# Mutations in an antibody Fv against Pandoraea integrase

Target, integrase from Pandoraea: MAAKVVKYSRDGVIYYEIRGALPDGTRYVDRVGFSERELGFRHLVAARIKLLRTEYAAACSKVREECAADVVTPRWVKQLIF

Starting Fv, numbered sequentially along each chain: VH: EVQLVESGGGLVQPGGSLRLSCAASGFTISDSFMHWVRQAPGKGLEWVGWIDPDDGDTDYADSVKGRFTISADTSKNTAYLQMNSLRAEDTAVYYCARLSPGLGYWGQGTLVTVSS VL: DIQMTQSPSSLSASVGDRVTITCRASQDVDEYLAWYQQKPGKAPKLLIYSASRLQSGVPSRFSGSGSGTDFTLTISSLQPEDFATYYCQQDFSNNDTFGQGTKVEIK

Computed backbone of the complex, before any changes:
């Protein structure tokens, strides 16, 4: 289940937004915005976009750890059984 | 747990070449930028360069541009620093570091001595 | 290239003192400024990123402030384990640069 990164402009700022699902089935959204000046620095831009993916992966790992510690039905299983 | 282990340092004559390795574990190097930073004995930190292992993009400090090349092998989860045309002023401990954000993870360094 | 200048180059202080180290960038780096601590014979350790954000596991006596060109690292109450050299680093431009370092010695 790969997260998607979408790009959009709002009020003169370029946003990169990651959207995905956590292992418990809840929605994950995060974003970073760049001014025109910041967009001129490829390392800065690429590093912040990678950070979106890294933080999403860390959030997924944290939820997996919490679910593994819970002996009751995991949250995502309850959401899938409707 | 994230770990970075540098290797390949040693004694080399001026004009010589040396290749350093940075073996990463606990994360996938293509998820981050990898940096090389050096420190001459008794001196401060000097940024050497970075690589984006996803696409092979790099940049370098002016002091090493044209002589040093950073590369990565994602199948081995390892970054490399190829050092050519070495000079006495390149004598330093060489660190690799992972960006996450800031340089949050560092190896313990490998010593390169350039001396006749 | 963006040059980073630290002040002072060294200082001596007593346990319990408030210590302030400054870093000046030759160009505006927004908030893209990090602080590192290095002890003799060890790799650097990240303390502060994005000018003011405390890295996980770093004691709360460390704080960072500033934006643009002028930045400050503050140690609110110096401890014996804070004997080290401190570096700032800008990572705004494609060519990262470090300050020259500030050595903190415990009296």
């Amino acid at each position: 289940m790969a997260a998607k990164v979408v790009k959009y402009s709002r009020d003169g700022v370029i946003y990169y937004e990651i959207r995905g699902a956590l292992p418990d089935g809840t929605r994950y959204v995060d974003r970073v915005g760049f001014s025109e000046r910041e967009l001129g620095f490829r390392h800065l831009v690429a590093a912040r976009i990678k950070l979106l993916r890294t933080e999403y992966a860390a959030a997924c790992s944290k939820v997996r750890e919490e679910c593994a510690a819970d002996v009751v039905t995991p949250r995502w299983v309850k959401q899938l059984i409707f | 747990e994230v770990q970075l282990v540098e290797s390949g340092g040693g004694l080399v004559q001026p004009g010589g070449s040396l290749r350093l390795s940075c073996a990463a574990s606990g994360f996938t190097i293509s998820d981050s930028f990898m940096h090389w930073v050096r420190q001459a004995p008794g001196k401060g930190l000097e940024w050497v360069g970075w690589i984006d292992p996803d696409d092979g993009d790099t940049d370098y400090a002016d002091s090493v541009k044209g002589r040093f090349t950073i590369s990565a092998d994602t199948s081995k989860n390892t970054a490399y620093l190829q050092m050519n045309s070495l000079r006495a002023e390149d004598t330093a401990v060489y660190y690799c570091a992972r960006l996450s954000p800031g340089l949050g993870y560092w190896g313990q360094g490998t010593l390169v001595t350039v001396s006749s | 290239d963006i040059q980073m200048t630290q002040s002072p180059s060294s200082l001596s202080a007593s346990v319990g003192d408030r210590v302030t180290i400054t870093c000046r960038a030759s160009q505006d780096v927004d908030e893209y400024l990090a602080w590192y601590q290095q002890k003799p014979g060890k790799a650097p350790k990240l303390l502060i990123y994005s000018a003011s954000r405390l890295q996980s596991g770093v004691p709360s006596r460390f704080s960072g402030s500033g934006s643009g060109t002028d930045f400050t690292l503050t140690i609110s109450s110096l401890q014996p384990e804070d004997f080290a050299t401190y570096y700032c680093q800008q990572d705004f431009s494609n060519n990262d640069t470090f300050g020259q370092g500030t050595k903190v010695e415990i009296k």

All structures and binding effects are computed rather than measured, and may be mistaken.

## CDR-L3 and CDR-H1 along the target helix

The first design carries VL D91R, replacing an aspartate that only grazes target H43 and L44. Its interface is likely far worse than that of the starting Fv, which remains the reference. No reliable binding mode emerges. A long, positive side chain may be hard to accommodate here.

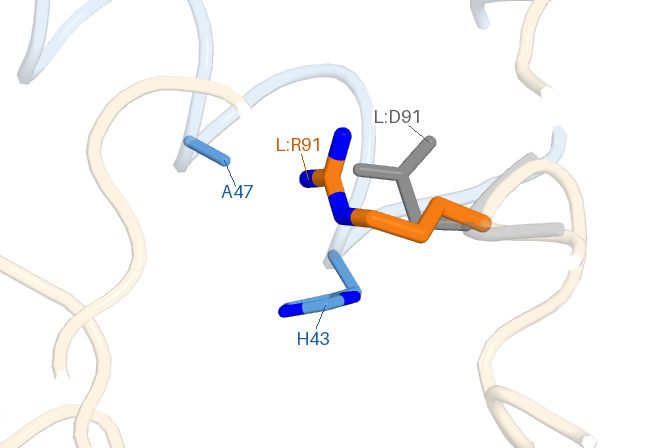
VL D91R beside target H43 and A47, with the old side chain gray, the new one orange and target residues blue. Throughout, dashed lines are the polar contacts of just the one model drawn; the text counts only contacts that most of the models share.

VH S32F enlarges a serine that lightly brushes target K50. The mutation is predicted to improve binding, and this design becomes the reference. The phenylalanine rests against target T54, while VH D54 loses its salt bridge to target K50. The added packing appears to outweigh that loss.

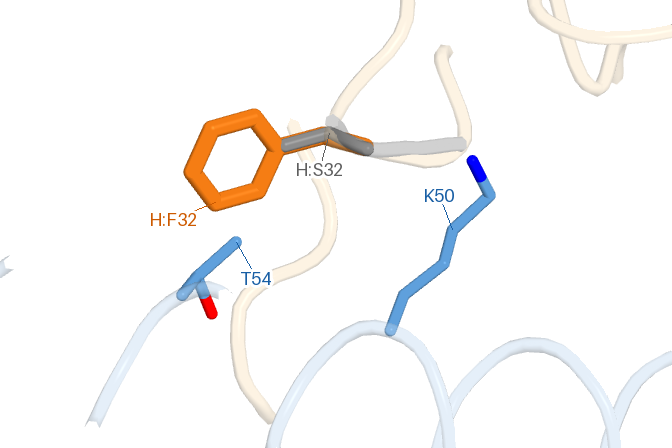
VH S32F with target K50 and T54.

VH H35Y replaces a histidine that hydrogen-bonds to target H43. The target is expected to be bound less well than by the reference, so histidine stays. Tyrosine keeps a hydrogen bond to target H43 and also packs against it, but packing is lost between VH W50 and target R42, and between VL N94 and target F41. The larger ring probably disturbs the surrounding fit.

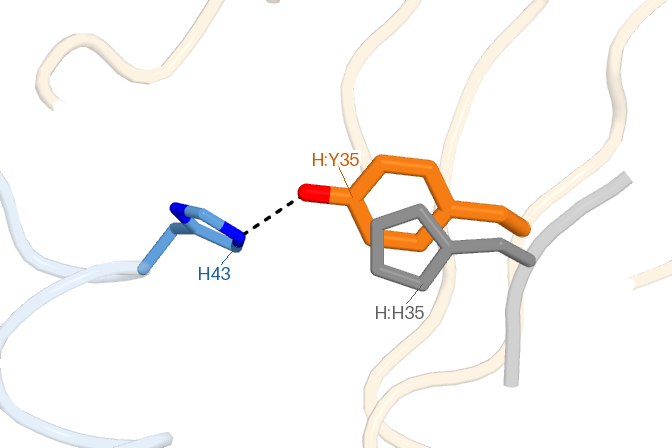
VH H35Y with target H43.

VH F33S removes a ring that lies across target H43, A46, A47 and K50. The modelled interface is far worse than the reference's, and the mutation is dropped. The Fv cannot be placed with confidence, plausibly because a small polar serine cannot cover the two alanines and the flanking side chains.

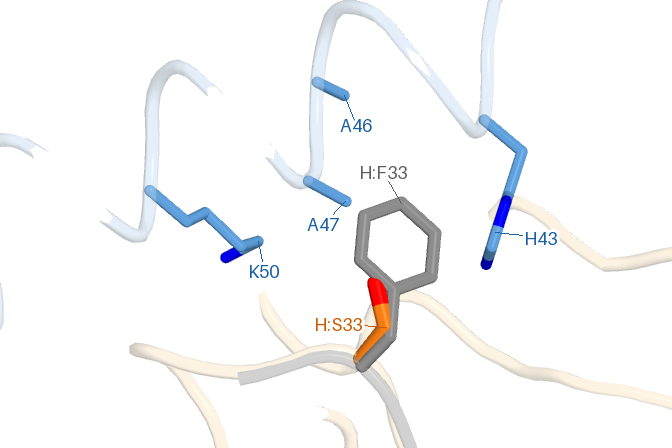
VH F33S laid onto the reference pose, with target H43, A46, A47 and K50.

## The VH loops around target K50 and L51

VH S30T + VH P101A changes a serine joined to target K50 by a backbone hydrogen bond and a proline in marginal contact with target L51. The predicted effect is improved binding, and both mutations enter the reference. Threonine preserves the hydrogen bond, and alanine stays at the fringe of target L51. The contacts do not explain the gain, and neither mutation can be credited alone.

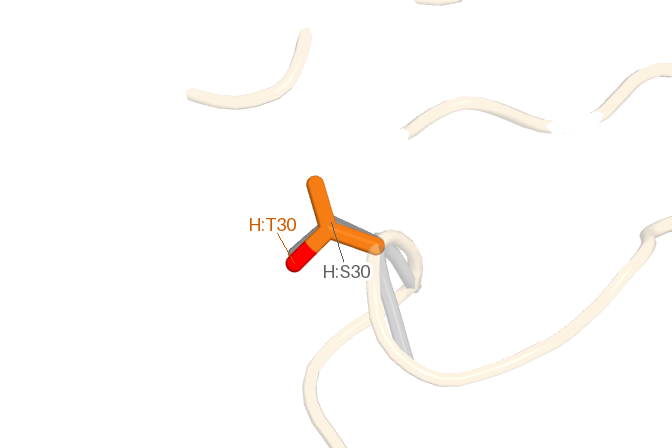
VH S30T, with no target residue near enough to be drawn.

VH D54R reverses the charge of an aspartate that now only skims target K50. After this mutation, the target is expected to be bound far less well, and the reference stands. No dependable pose is found. Although the aspartate makes little contact, an arginine here may repel target K50 or crowd its surroundings.

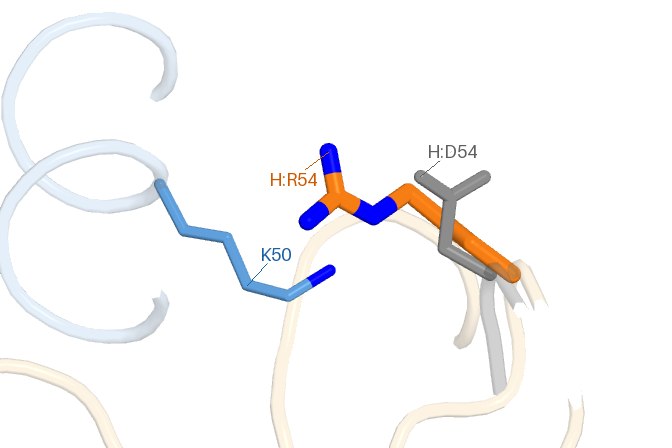
VH D54R laid onto the reference pose, with target K50.

## The VL loops around target R37 and E38

The next design combines VL D30L + VL Y32H + VL N95H. VL D30 forms a salt bridge with target R37 but sits near the like charge of target E38. VL Y32 hydrogen-bonds to target E38 and R48 and packs against E38 and L44, while VL N95 has no persistent target contact.

The interface is likely better than the reference's, and all three mutations are carried forward. VL L30 gives up the salt bridge and packs against target E38, as VL F92 now does too. VL H32 retains the hydrogen bond to target E38 and the packing against L44, and VL H95 makes no lasting contact. Trading charge repulsion for packing at target E38 may help, although the individual contributions are not separated.

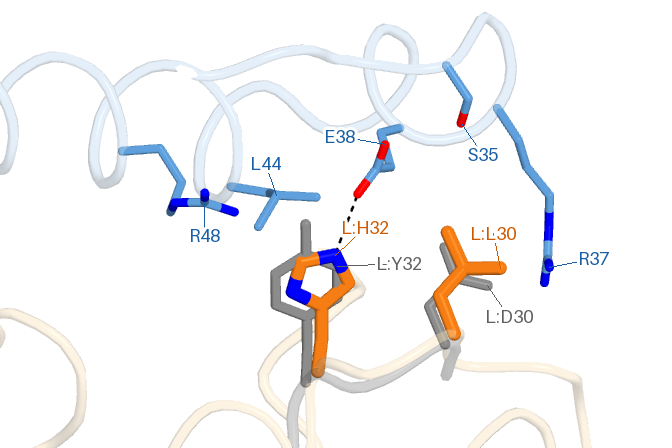
VL Y32H + VL D30L with target S35, R37, E38, L44 and R48.

## Both chains across target F41 to T54

VH D52L + VH S100K replaces an aspartate salt-bridged to target K50 and a serine that just reaches target L51. The pair is predicted to reduce binding sharply and is not kept. The complex has no well-defined arrangement. Removing an acidic partner of target K50 and adding a lysine against a largely basic helix could each contribute.

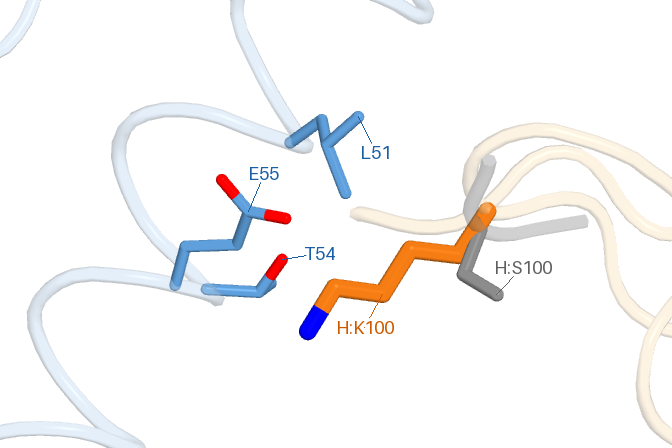
VH S100K laid onto the reference pose, with target L51, T54 and E55.

VL N94M changes an asparagine that leans on target F41 and hydrogen-bonds to the backbone of target R42 and H43. The target is expected to be held far more weakly than by the reference, which is unchanged. Methionine packs instead against target H43, L44 and A47, and the contacts around it rearrange. VH D31 gains packing with target T54, and VH D57 a hydrogen bond to target H43. However, VH H35 loses its bond to that histidine, and VH W50 and VH D57 stop packing against target R42. The backbone hydrogen bonds, which the methionine side chain cannot supply, probably help hold the Fv in register.

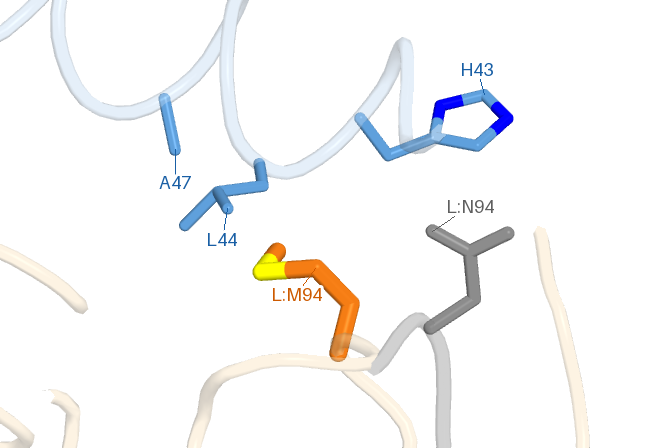
VL N94M with target H43, L44 and A47, the earlier binder laid onto the new pose.

VH F33E puts an acid in place of the ring covering target H43, A46, A47 and K50. The interface is likely far worse than the reference's, so phenylalanine remains. No convincing pose results. Glutamate could in principle pair with target K50, but this result and the serine variant both suggest that the patch needs nonpolar cover.

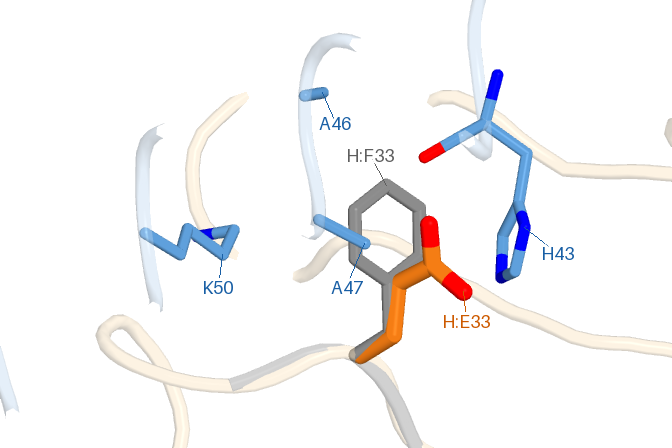
VH F33E laid onto the reference pose, with target H43, A46, A47 and K50.

VH F32D + VH F33D + VL H32F alters that same ring, its neighbour on target T54, and the histidine contacting target E38 and L44. The computed effect is a large reduction in binding, and the design is set aside. Its placement on the target is unresolved. Losing VH F33 may be sufficient, given the single mutations there, but lost packing at target T54 and the inability of phenylalanine to hydrogen-bond to target E38 may also matter.

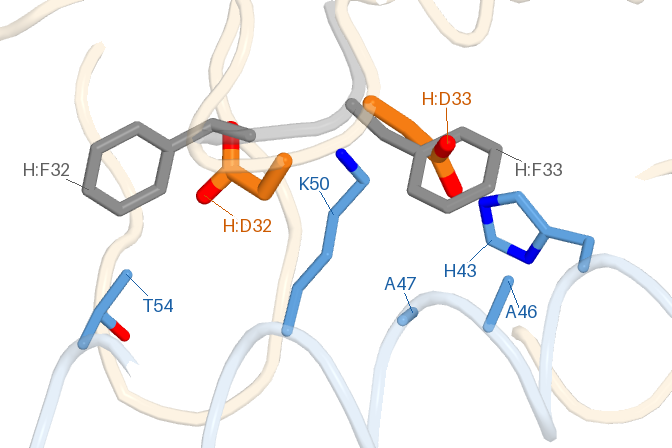
VH F33D + VH F32D laid onto the reference pose, with target H43, A46, A47, K50 and T54.

## CDR-L3 and CDR-H2 around target R42

VL N94D substitutes a similarly shaped acid for the asparagine that contacts target F41 and the backbone of R42 and H43. The target is predicted to be bound about as well as by the reference, which keeps asparagine. Aspartate preserves those contacts and adds a salt bridge to target R42. The cost of stripping water from the charge may offset the new pairing. Set beside methionine, this suggests that short, polar geometry matters more here than charge.

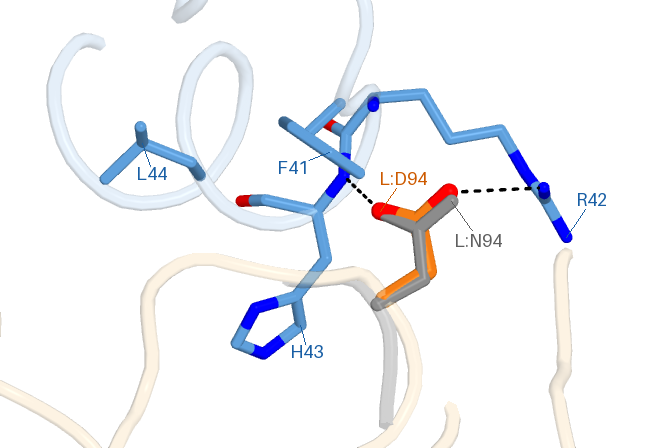
VL N94D with target F41, R42, H43 and L44.

VH W50Q + VH D52N + VH D57N introduces three neutral amides. The tryptophan lies against target R42 and H43, VH D52 pairs with target K50, and VH D57 both packs and pairs with target R42. The modelled interface is far worse than the reference's, and none of the mutations is retained. No trustworthy pose is obtained. The combined loss of aromatic surface and complementary charge is a likely cause, with the share of each unknown.

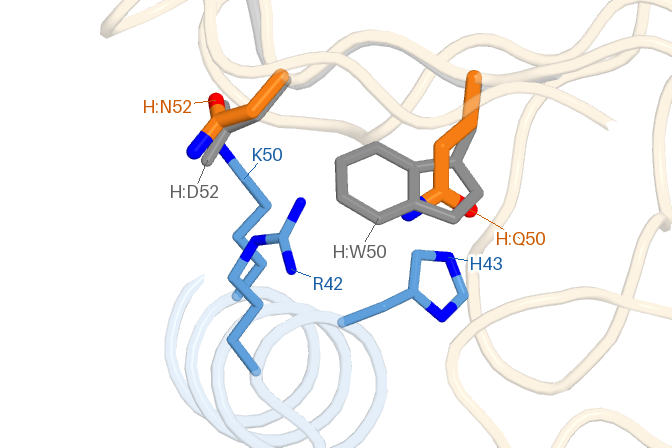
VH W50Q + VH D52N laid onto the reference pose, with target R42, H43 and K50.

VH D59K reverses the charge of another salt-bridge partner of target R42. It is predicted to reduce binding greatly, and the aspartate stays. The lysine finds no stable contact, and target R42 also loses its packing with VH W50 and its backbone hydrogen bond with VH T58. VH D59 thus appears to position the arginine for its other partners.

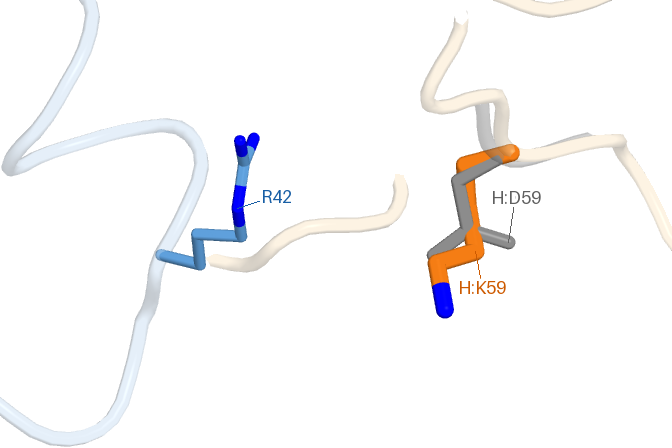
VH D59K with target R42.

## CDR-H1 and CDR-L1 at the ends of the site

VH F32L + VL E31D changes the ring resting on target T54 and shortens a glutamate near the like charge of target E38. After these mutations, the target is expected to be bound far less well, and the reference holds. Leucine only brushes target K50 and T54, VL D31 has no consistent contact, and the salt bridge from VH D54 to target K50 returns. Weaker packing at target T54 would fit the earlier result for VH S32F, but an effect of the VL mutation cannot be excluded.

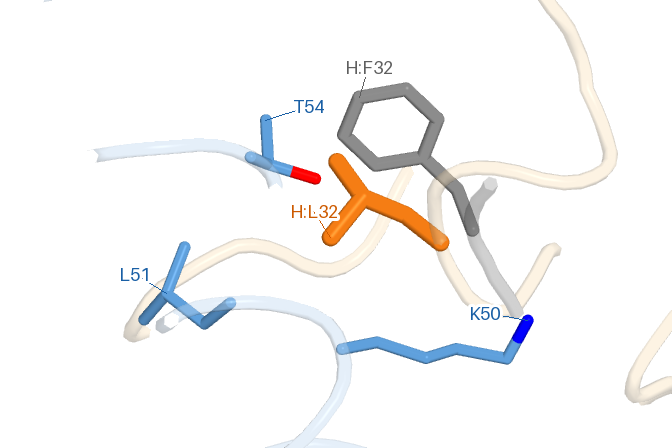
VH F32L with target K50, L51 and T54.

## The whole interface

The best design carries VH S30T + VH S32F + VH P101A + VL D30L + VL Y32H + VL N95H. It is predicted to bind far better than the starting Fv, with a confidently modelled interface.

Its sequence: VH: EVQLVESGGGLVQPGGSLRLSCAASGFTITDFFMHWVRQAPGKGLEWVGWIDPDDGDTDYADSVKGRFTISADTSKNTAYLQMNSLRAEDTAVYYCARLSAGLGYWGQGTLVTVSS VL: DIQMTQSPSSLSASVGDRVTITCRASQDVLEHLAWYQQKPGKAPKLLIYSASRLQSGVPSRFSGSGSGTDFTLTISSLQPEDFATYYCQQDFSNHDTFGQGTKVEIK

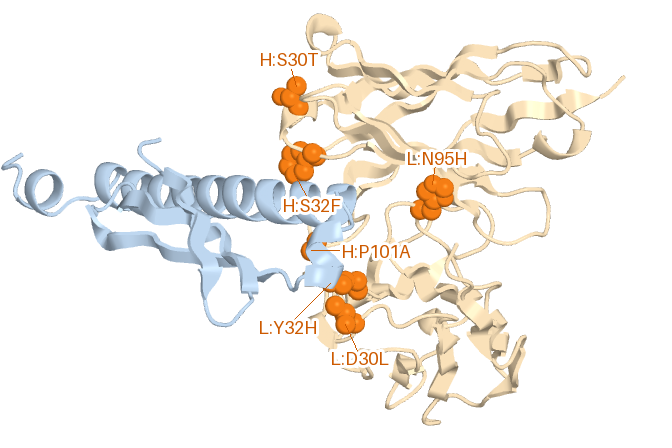
The final complex, with the target pale blue, the binder pale orange and side chains that differ from the start as orange spheres.

The predictions favor aromatic cover along the site: VH F33 over target H43, A46, A47 and K50, and VH F32 on target T54. VH W50 and VL F92 extend that cover, though neither is tested alone. They also favor acids facing the target's basic residues, most clearly VH D59 at target R42. VH D57 shares that arginine, VH D52 meets target K50, and the untested VL D28 meets target R37. Compact hydrogen-bonding residues suit the region around target H43, namely histidine at VH 35 and asparagine or aspartate at VL 94. Near target E38, VL L30 and VL H32 are favored as part of a group with VL H95.

The predictions argue against positive charge at VH 54, VH 59 or VL 91, small polar or acidic residues at VH 33, tyrosine at VH 35, and methionine at VL 94.